User: The target is dynein light chain roadblock: LIVFLSCCSAEVEETLKRIQSQQGVQGIIIVNSEGIPIKTTLDNSSTVQYAGLIHQLVMKARSTVRDIDPQNDLTFLRVRSKKNEIMIAPDKDYFLIVIQNPSD

The starting nanobody, numbered sequentially, is: EVQLVESGGGVVQPGGSLRLSCAASGFTIRNGLLYWYRQAAGIERELIASIILGRIIDYVDSVKGRFTISRDNSENTMYLQMNSLRAEDTGLYYCATLRLRGNELVLVWGQGTLVTVSS

Co-folded model of the target and the binder:
Amino acid sequence: LIVFLSCCSAEVEETLKRIQSQQGVQGIIIVNSEGIPIKTTLDNSSTVQYAGLIHQLVMKARSTVRDIDPQNDLTFLRVRSKKNEIMIAPDKDYFLIVIQNPSD
Amino acid sequence: EVQLVESGGGVVQPGGSLRLSCAASGFTIRNGLLYWYRQAAGIERELIASIILGRIIDYVDSVKGRFTISRDNSENTMYLQMNSLRAEDTGLYYCATLRLRGNELVLVWGQGTLVTVSS
Repeated sequence: LIVFLSCCSAEVEETLKRIQSQQGVQGIIIVNSEGIPIKTTLDNSSTVQYAGLIHQLVMKARSTVRDIDPQNDLTFLRVRSKKNEIMIAPDKDYFLIVIQNPSD
Repeated sequence: EVQLVESGGGVVQPGGSLRLSCAASGFTIRNGLLYWYRQAAGIERELIASIILGRIIDYVDSVKGRFTISRDNSENTMYLQMNSLRAEDTGLYYCATLRLRGNELVLVWGQGTLVTVSS
């Protein structure tokens, strides 16, 4: 398990704190392109669980999109359940995972 | 290379309006973590507005109701509409985005655009 560094600049820490403080946000996880958590607002066990499961889900969703149309690529994945909504935004260098209250 | 370029600053009277632009290159702003900061002379720059994943928007109390953050994904550009400007809004305005470089989270900054509110 990668050690989550607390040595990010004060400005980086402030930006993450403000996102976490938004109404309805339960947690934020940033994972690198290999699925390793870099930063989290959740406890370690929840972070590992979300990161691992979401990484597998994203890989399957990406392959599904590409199998249907090889010229396409996954840009955003949103999973709504009874208790939360998980927003997953792939980027060139990382995945952003935001867990929030259900929007409807 | 990730770059941000601000524009749209200028001199305006109290009560006036300006729209700042932040043109992004080297990444797509659609799912970005994007911020506006400002810095008045002699103090630390302060976060004033954010737009996260194009949908989680926040403002500090001093600008709430007067400033509006938005974006245009087709132009890869973020905006800050500033209305009802006051003298205390004078300062250097920066856009910033959170990026991962290696395994370190860093803010990448633009050069800043100057806003002067004076009669």

All structures and outcomes here are predicted, not measured.

True or false: I57T, L98V and V106I would boost affinity. Binder Leu98 rests on target Val12, while Ile57 and Val106 graze target Gln22 and Val12, respectively.

Model: False; predicted affinity stays level, so the starting design remains the parent. Val98 trades that packing for a backbone hydrogen bond to target Tyr94, perhaps an even exchange.

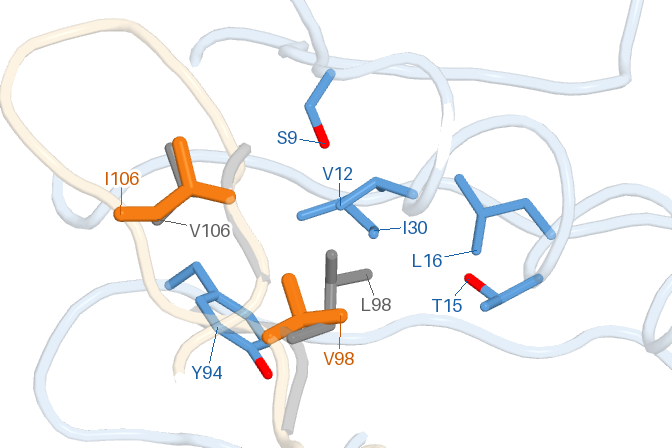
L98V and V106I (old side chains gray, new orange) are shown by target Val12 and Tyr94 (blue). Each close-up shows one of several predicted models, with close polar atoms joined by dashes; the discussion ignores those that don't recur across predictions.

User: Could I52W, D58Y and R99N boost binding? Ile52 contacts target Ile19, Asp58 pairs with target Arg18 and Gln22, and Arg99 forms salt bridges with target Asp91 and Asp93.

Model: No, predicted binding falls sharply. No reliable pose emerges, though removing both charged anchors is a plausible cause.

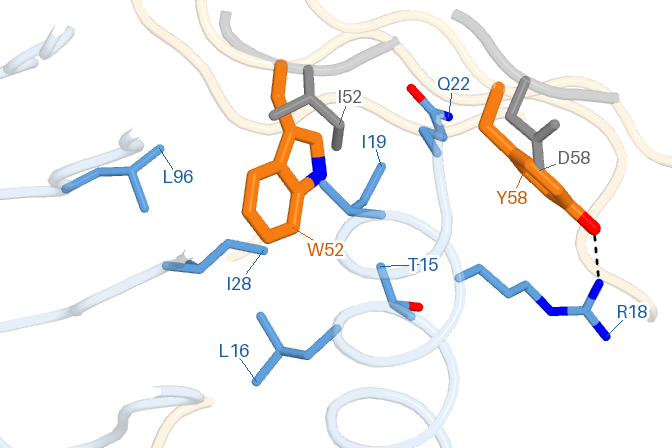
D58Y and I52W appear with target Arg18, Ile19 and Gln22.

User: I'm curious whether Y35H, D58I and L100F hold the target more firmly. Tyr35 meets target Thr15, Asp58 target Arg18, and Leu100 target Asn32, Ile38, Asp93 and Tyr94.

Model: No, less firmly in the model. Phe100 shifts toward target Ile30 and Asp91, and Ile58 packs against target Ile19 and Gln22, which may not repay the lost salt bridge.

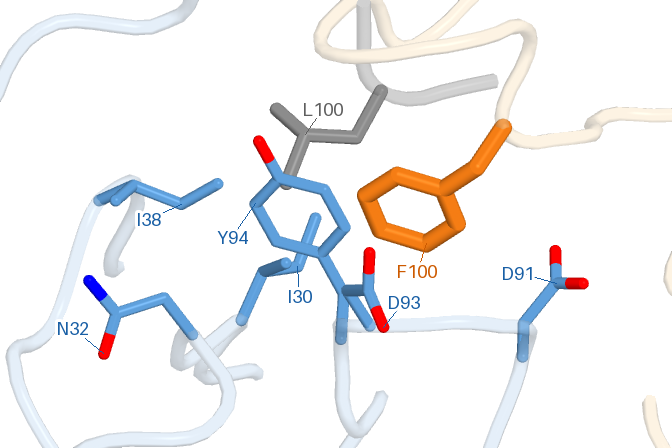
L100F is shown with target Ile30, Asp91 and Tyr94.

User: True or false: N31Y, I56M and I57L would raise affinity. Asn31 hydrogen-bonds to target Thr75's backbone; Ile56 and, faintly, Ile57 touch target Gln22.

Model: True, predicted affinity rises, and this variant becomes the parent. Tyr31 lies against target Thr75 and Phe76, and Met56 reaches target Val98, probably burying more hydrophobic surface.

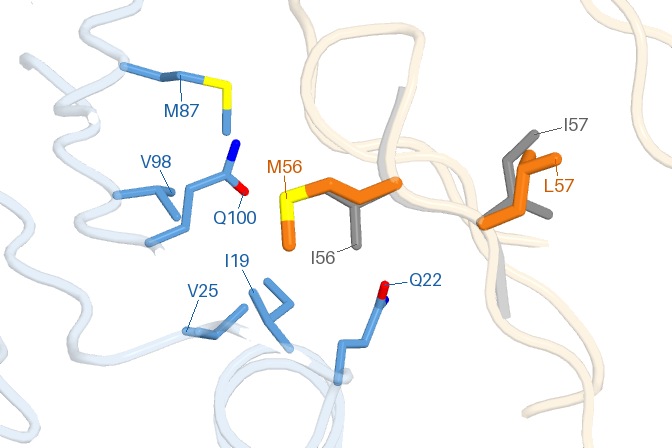
I56M and I57L appear with target Gln22 and Val98.

User: Could Y35H, L57Q and Y59D improve on that? The old residues touch target Thr15, Gln22 and Arg18, respectively, the latter two lightly.

Model: No, binding is expected to weaken. His35 adds target Ile19, but Gln57 and Asp59 make no lasting contact, and losses elsewhere, including binder Leu33 against target Tyr94, may contribute.

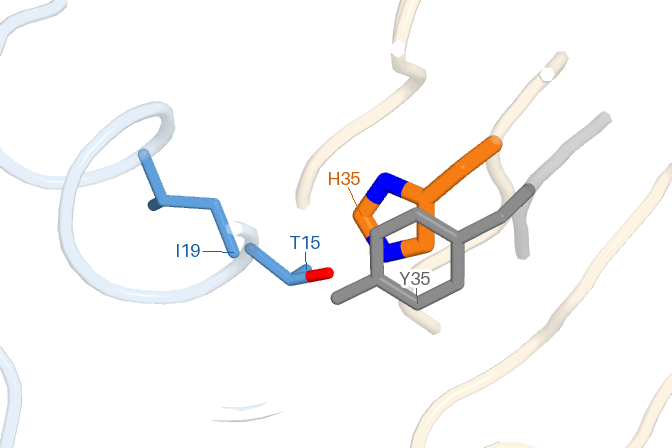
Y35H is shown with target Thr15 and Ile19.

User: Do Y31T, L105I and V106T give a firmer hold? Tyr31 covers target Thr75 and Phe76, Leu105 meets target Cys8, Ile30, Ile38 and Lys39, and Val106 brushes target Val12.

Model: No, the modelled hold is looser. Thr31 hydrogen-bonds to the target backbone, but Ile105 exchanges target Ile30 for Val12. Branching nearer the backbone may fit less well at 105.

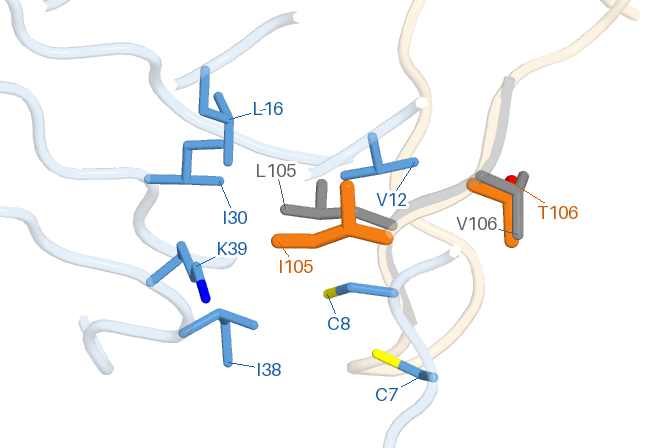
L105I and V106T appear with target Val12, Ile30 and Ile38.

User: True or false: L33W, D58Q and N103V would boost affinity. Leu33 touches target Tyr94 and Leu96, Asp58 pairs with target Arg18, and Asn103 meets target Leu5 and Ile38.

Model: False; computed affinity drops steeply. Trp33 reaches target Leu16, Ile19 and Ile28, but Gln58 lacks the salt bridge and Val103 makes only glancing contact. Those losses may outweigh the added packing.

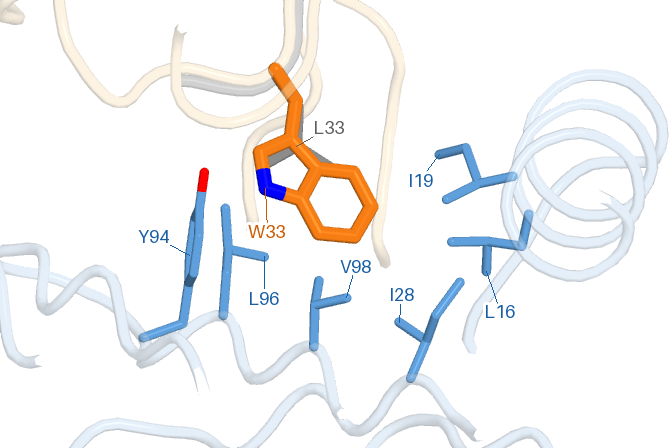
L33W is shown with target Leu16, Ile19, Ile28 and Leu96.

User: Could Y31V, I52H and R55Y strengthen binding? Tyr31 contacts target Thr75 and Phe76, Ile52 target Ile19, and Arg55 target Met87, close to the target's like-charged Arg78.

Model: No, predicted binding stays level, and the parent stands. His52 and Tyr55 hydrogen-bond to target Gln22 and Gln100, respectively, but binder Leu53 loses target Met87 and Val98, possibly cancelling the gain.

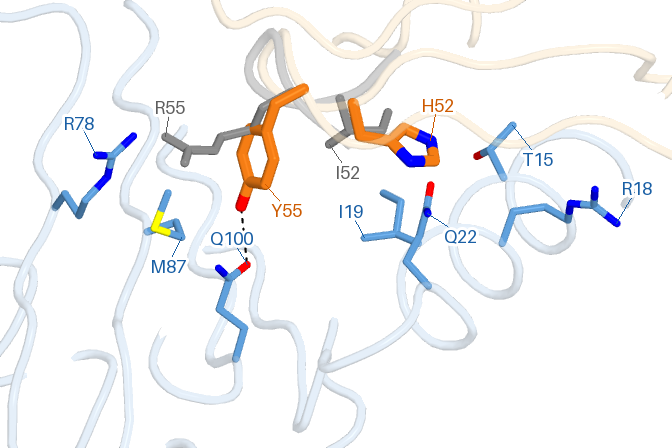
I52H and R55Y appear with target Gln22, Arg78 and Gln100.

User: I wonder whether Y31L, L53V and R99W tighten the grip. Tyr31 and Leu53 share target Phe76, Leu53 also covers target Met87, Leu96 and Val98, and Arg99 bridges target Asp91 and Asp93.

Model: No, the predicted grip is far weaker. Without a trustworthy pose, I can only suspect the missing charge and the shorter side chain at 53.

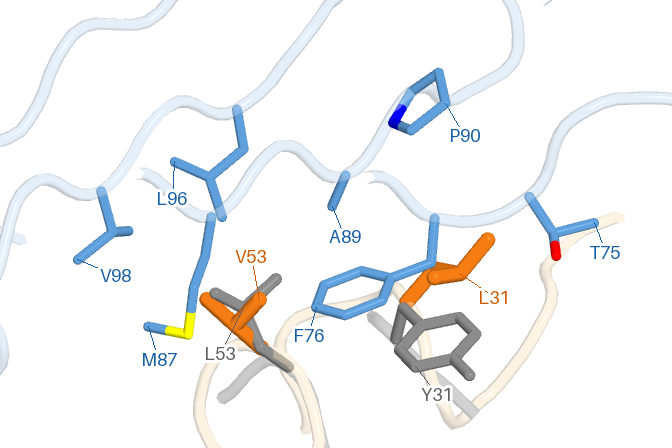
L53V and Y31L are shown with target Phe76, Met87 and Leu96.

User: True or false: L33M and I52V would raise affinity. Leu33 sits against target Tyr94 and Leu96, and Ile52 against target Ile19.

Model: True, modelled affinity goes up, making this the parent. Both positions keep their partners, and Met33 adds target Ile30. Flexible methionine may fit this hydrophobic surface better, though neither substitution is tested alone.

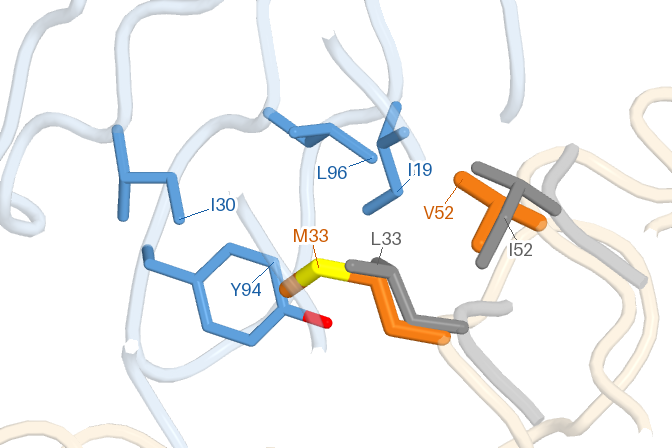
L33M and I52V appear with target Ile19, Ile30, Tyr94 and Leu96.

User: Could R55V, G102N and L107F boost binding? Arg55 touches target Met87, Gly102 has no stable partner, and Leu107 meets target Glu11 and Val12.

Model: No, expected binding is about the same, so the parent stays. Val55 and Asn102 have no lasting contacts, and Phe107 keeps leucine's. Relief from repulsion by target Arg78 may offset the lost packing.

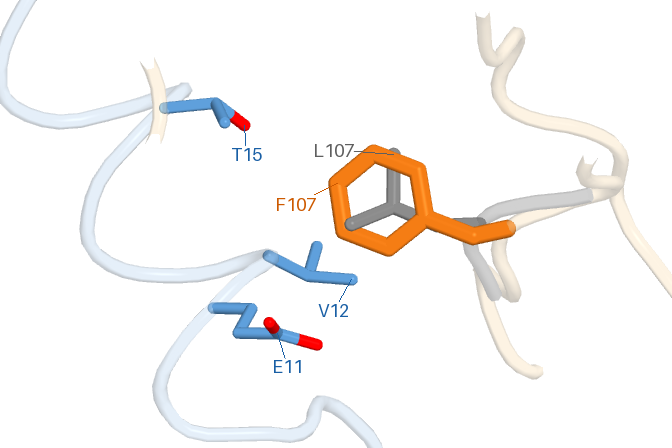
L107F is shown with target Glu11, Val12 and Thr15.

User: Is the target held more firmly with M56I, L98F and L107Y? Met56 contacts target Gln22 and Val98, Leu98 target Val12, and Leu107 target Glu11 and Val12.

Model: No, much less firmly, by prediction. Ile56 adds target Val25 and Phe98 keeps its partner, but Tyr107 only skims the helix, and binder Arg45 and Trp109 lose target Glu11. Loosening along that helix may be responsible.

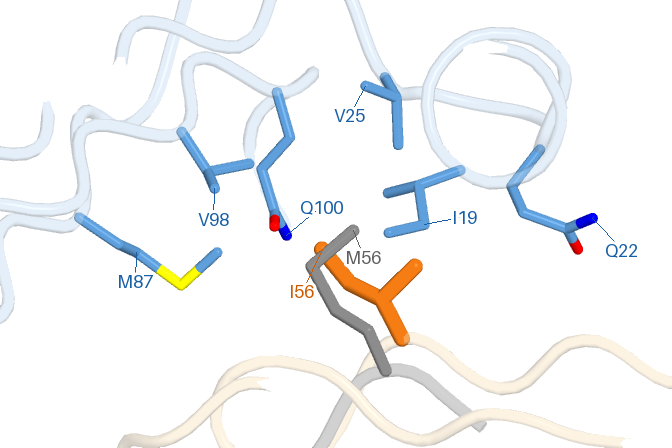
M56I appears with target Gln22, Val25 and Val98.

User: True or false: V52F and R99I would boost affinity. Val52 touches target Ile19, and Arg99 pairs with target Asp91 and Asp93.

Model: False; predicted affinity plunges. Phe52 gains target Leu96 and Val98, but Ile99 merely brushes target Tyr94. Extra hydrophobic contact apparently cannot replace the salt bridges, though bulk at 52 could also hurt.

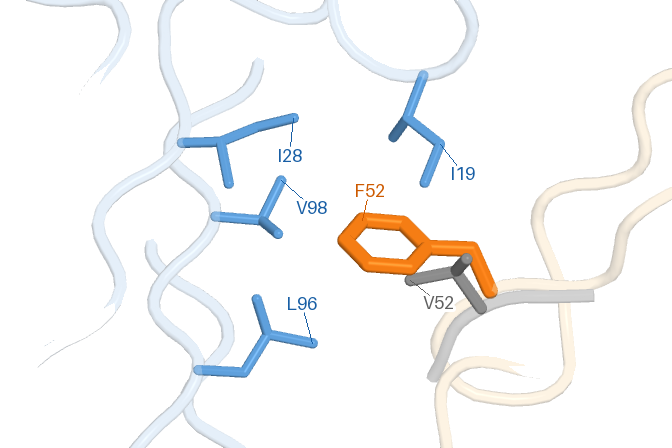
V52F is shown with target Ile19, Leu96 and Val98.

User: Could N103Y and L105F improve binding? Asn103 leans on target Ile38, and Leu105 on target Cys7, Cys8, Ile30 and Lys39.

Model: No, computed binding is far weaker. Tyr103 hardly engages, and Phe105 leaves the cysteines for target Ile38 and Tyr94, suggesting that rings fit this part of the loop poorly.

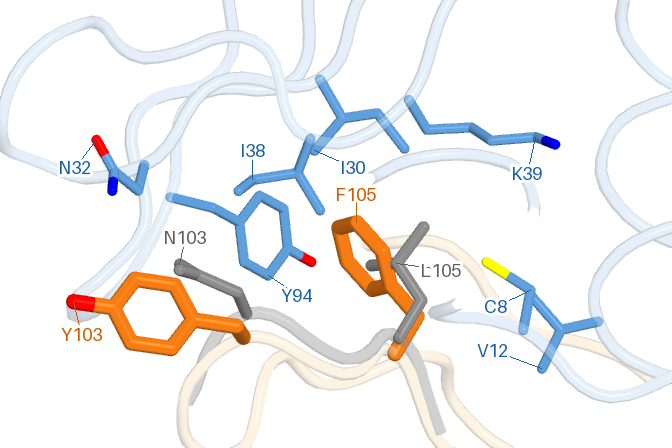
L105F and N103Y appear with target Cys8, Ile38 and Tyr94.

User: I'm curious whether T28S, Y35P and L107F give a firmer hold. Thr28 has no regular partner, Tyr35 meets target Thr15, and Leu107 target Glu11 and Val12.

Model: Yes, firmer in the model, and this variant becomes the parent. Pro35 scarcely touches target Thr15, which binder Phe107 and Met33 now cover, while binder Tyr37 hydrogen-bonds to target Glu11's backbone. L107F also appears in a level variant, so room made by proline may matter.

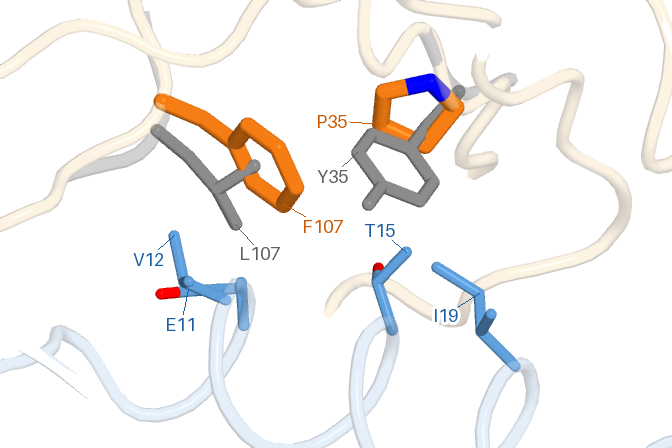
L107F and Y35P are shown with target Glu11, Val12 and Thr15.

User: True or false: L53F, L98F and L105I would raise affinity. Leu53 covers target Phe76, Met87, Ala89, Leu96 and Val98. Leu98 touches target Val12 and makes a backbone hydrogen bond to target Tyr94, as Leu105 does to target Cys7 and Ser9.

Model: False; predicted affinity falls greatly. Phe53 keeps the same partners, but Phe98 loses its bond and target Val12, and Ile105 loses the bond to target Ser9. The altered shapes may displace the loop.

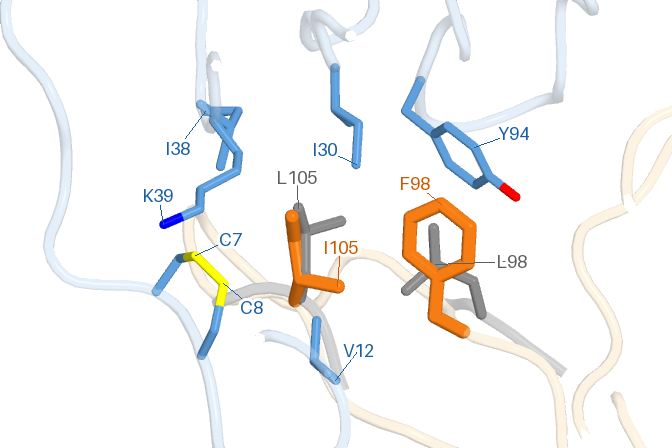
L105I and L98F appear with target Cys7, Val12, Ile30 and Tyr94.

User: Could S50Y, L53Y and L105I boost binding? Ser50 grazes target Thr15, and both leucines start with the contacts just described.

Model: No, modelled binding is much weaker, although Tyr50 hydrogen-bonds to target Gln22 and Tyr53 to the backbone of target Met87 and Leu96. Ile105 loses both backbone bonds, and the added rings may crowd the interface.

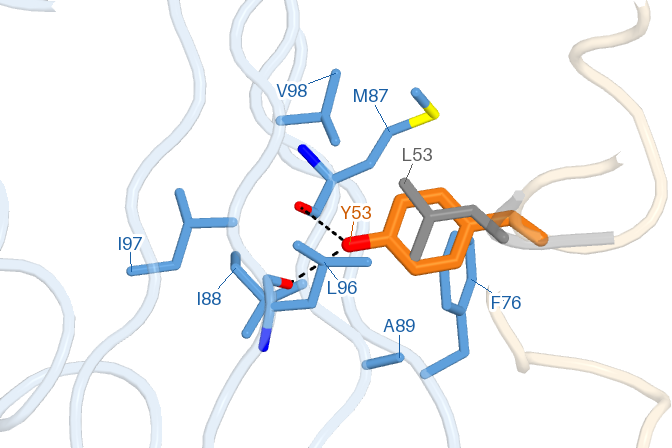
L53Y is shown with target Phe76, Met87 and Leu96.

User: Which design is best overall?

Model: The variant carrying T28S, N31Y, L33M, Y35P, I52V, I56M, I57L and L107F, predicted to bind far better than the start: EVQLVESGGGVVQPGGSLRLSCAASGFSIRYGMLPWYRQAAGIERELIASIVLGRMLDYVDSVKGRFTISRDNSENTMYLQMNSLRAEDTGLYYCATLRLRGNELVFVWGQGTLVTVSS

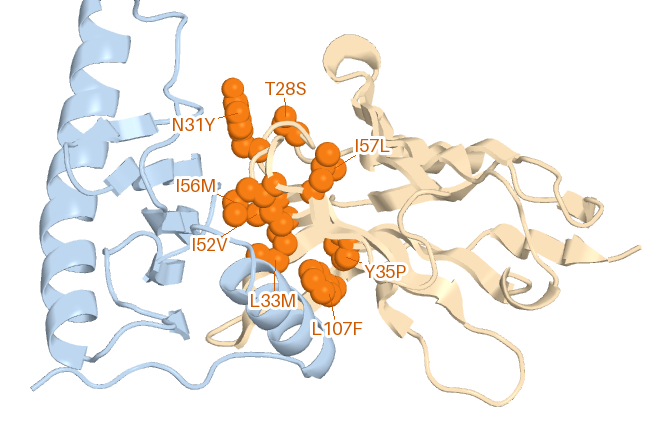
The final complex shows the target in pale blue, the binder in pale orange and substituted side chains as orange spheres.

User: What does this target want from a binder?

Model: The predictions favor aliphatic side chains on its hydrophobic strands and helix: binder Met33, Val52, Leu53, Met56, Leu98 and Leu105, the last two also making backbone hydrogen bonds. Rings suit binder position 31, against target Phe76, and 107, where phenylalanine covers target Glu11, Val12 and Thr15 alongside a compact binder Pro35. Two charges appear worth keeping: binder Asp58 for target Arg18, and binder Arg99 for target Asp91 and Asp93. Binder position 55 tolerates change.

The predictions disfavor losing either charge, large aromatics at binder positions 33, 52, 53, 98 or 105, histidine at 35 and isoleucine at 105, even when new contacts appear. Because the substitutions come in groups, each single-position preference remains an inference.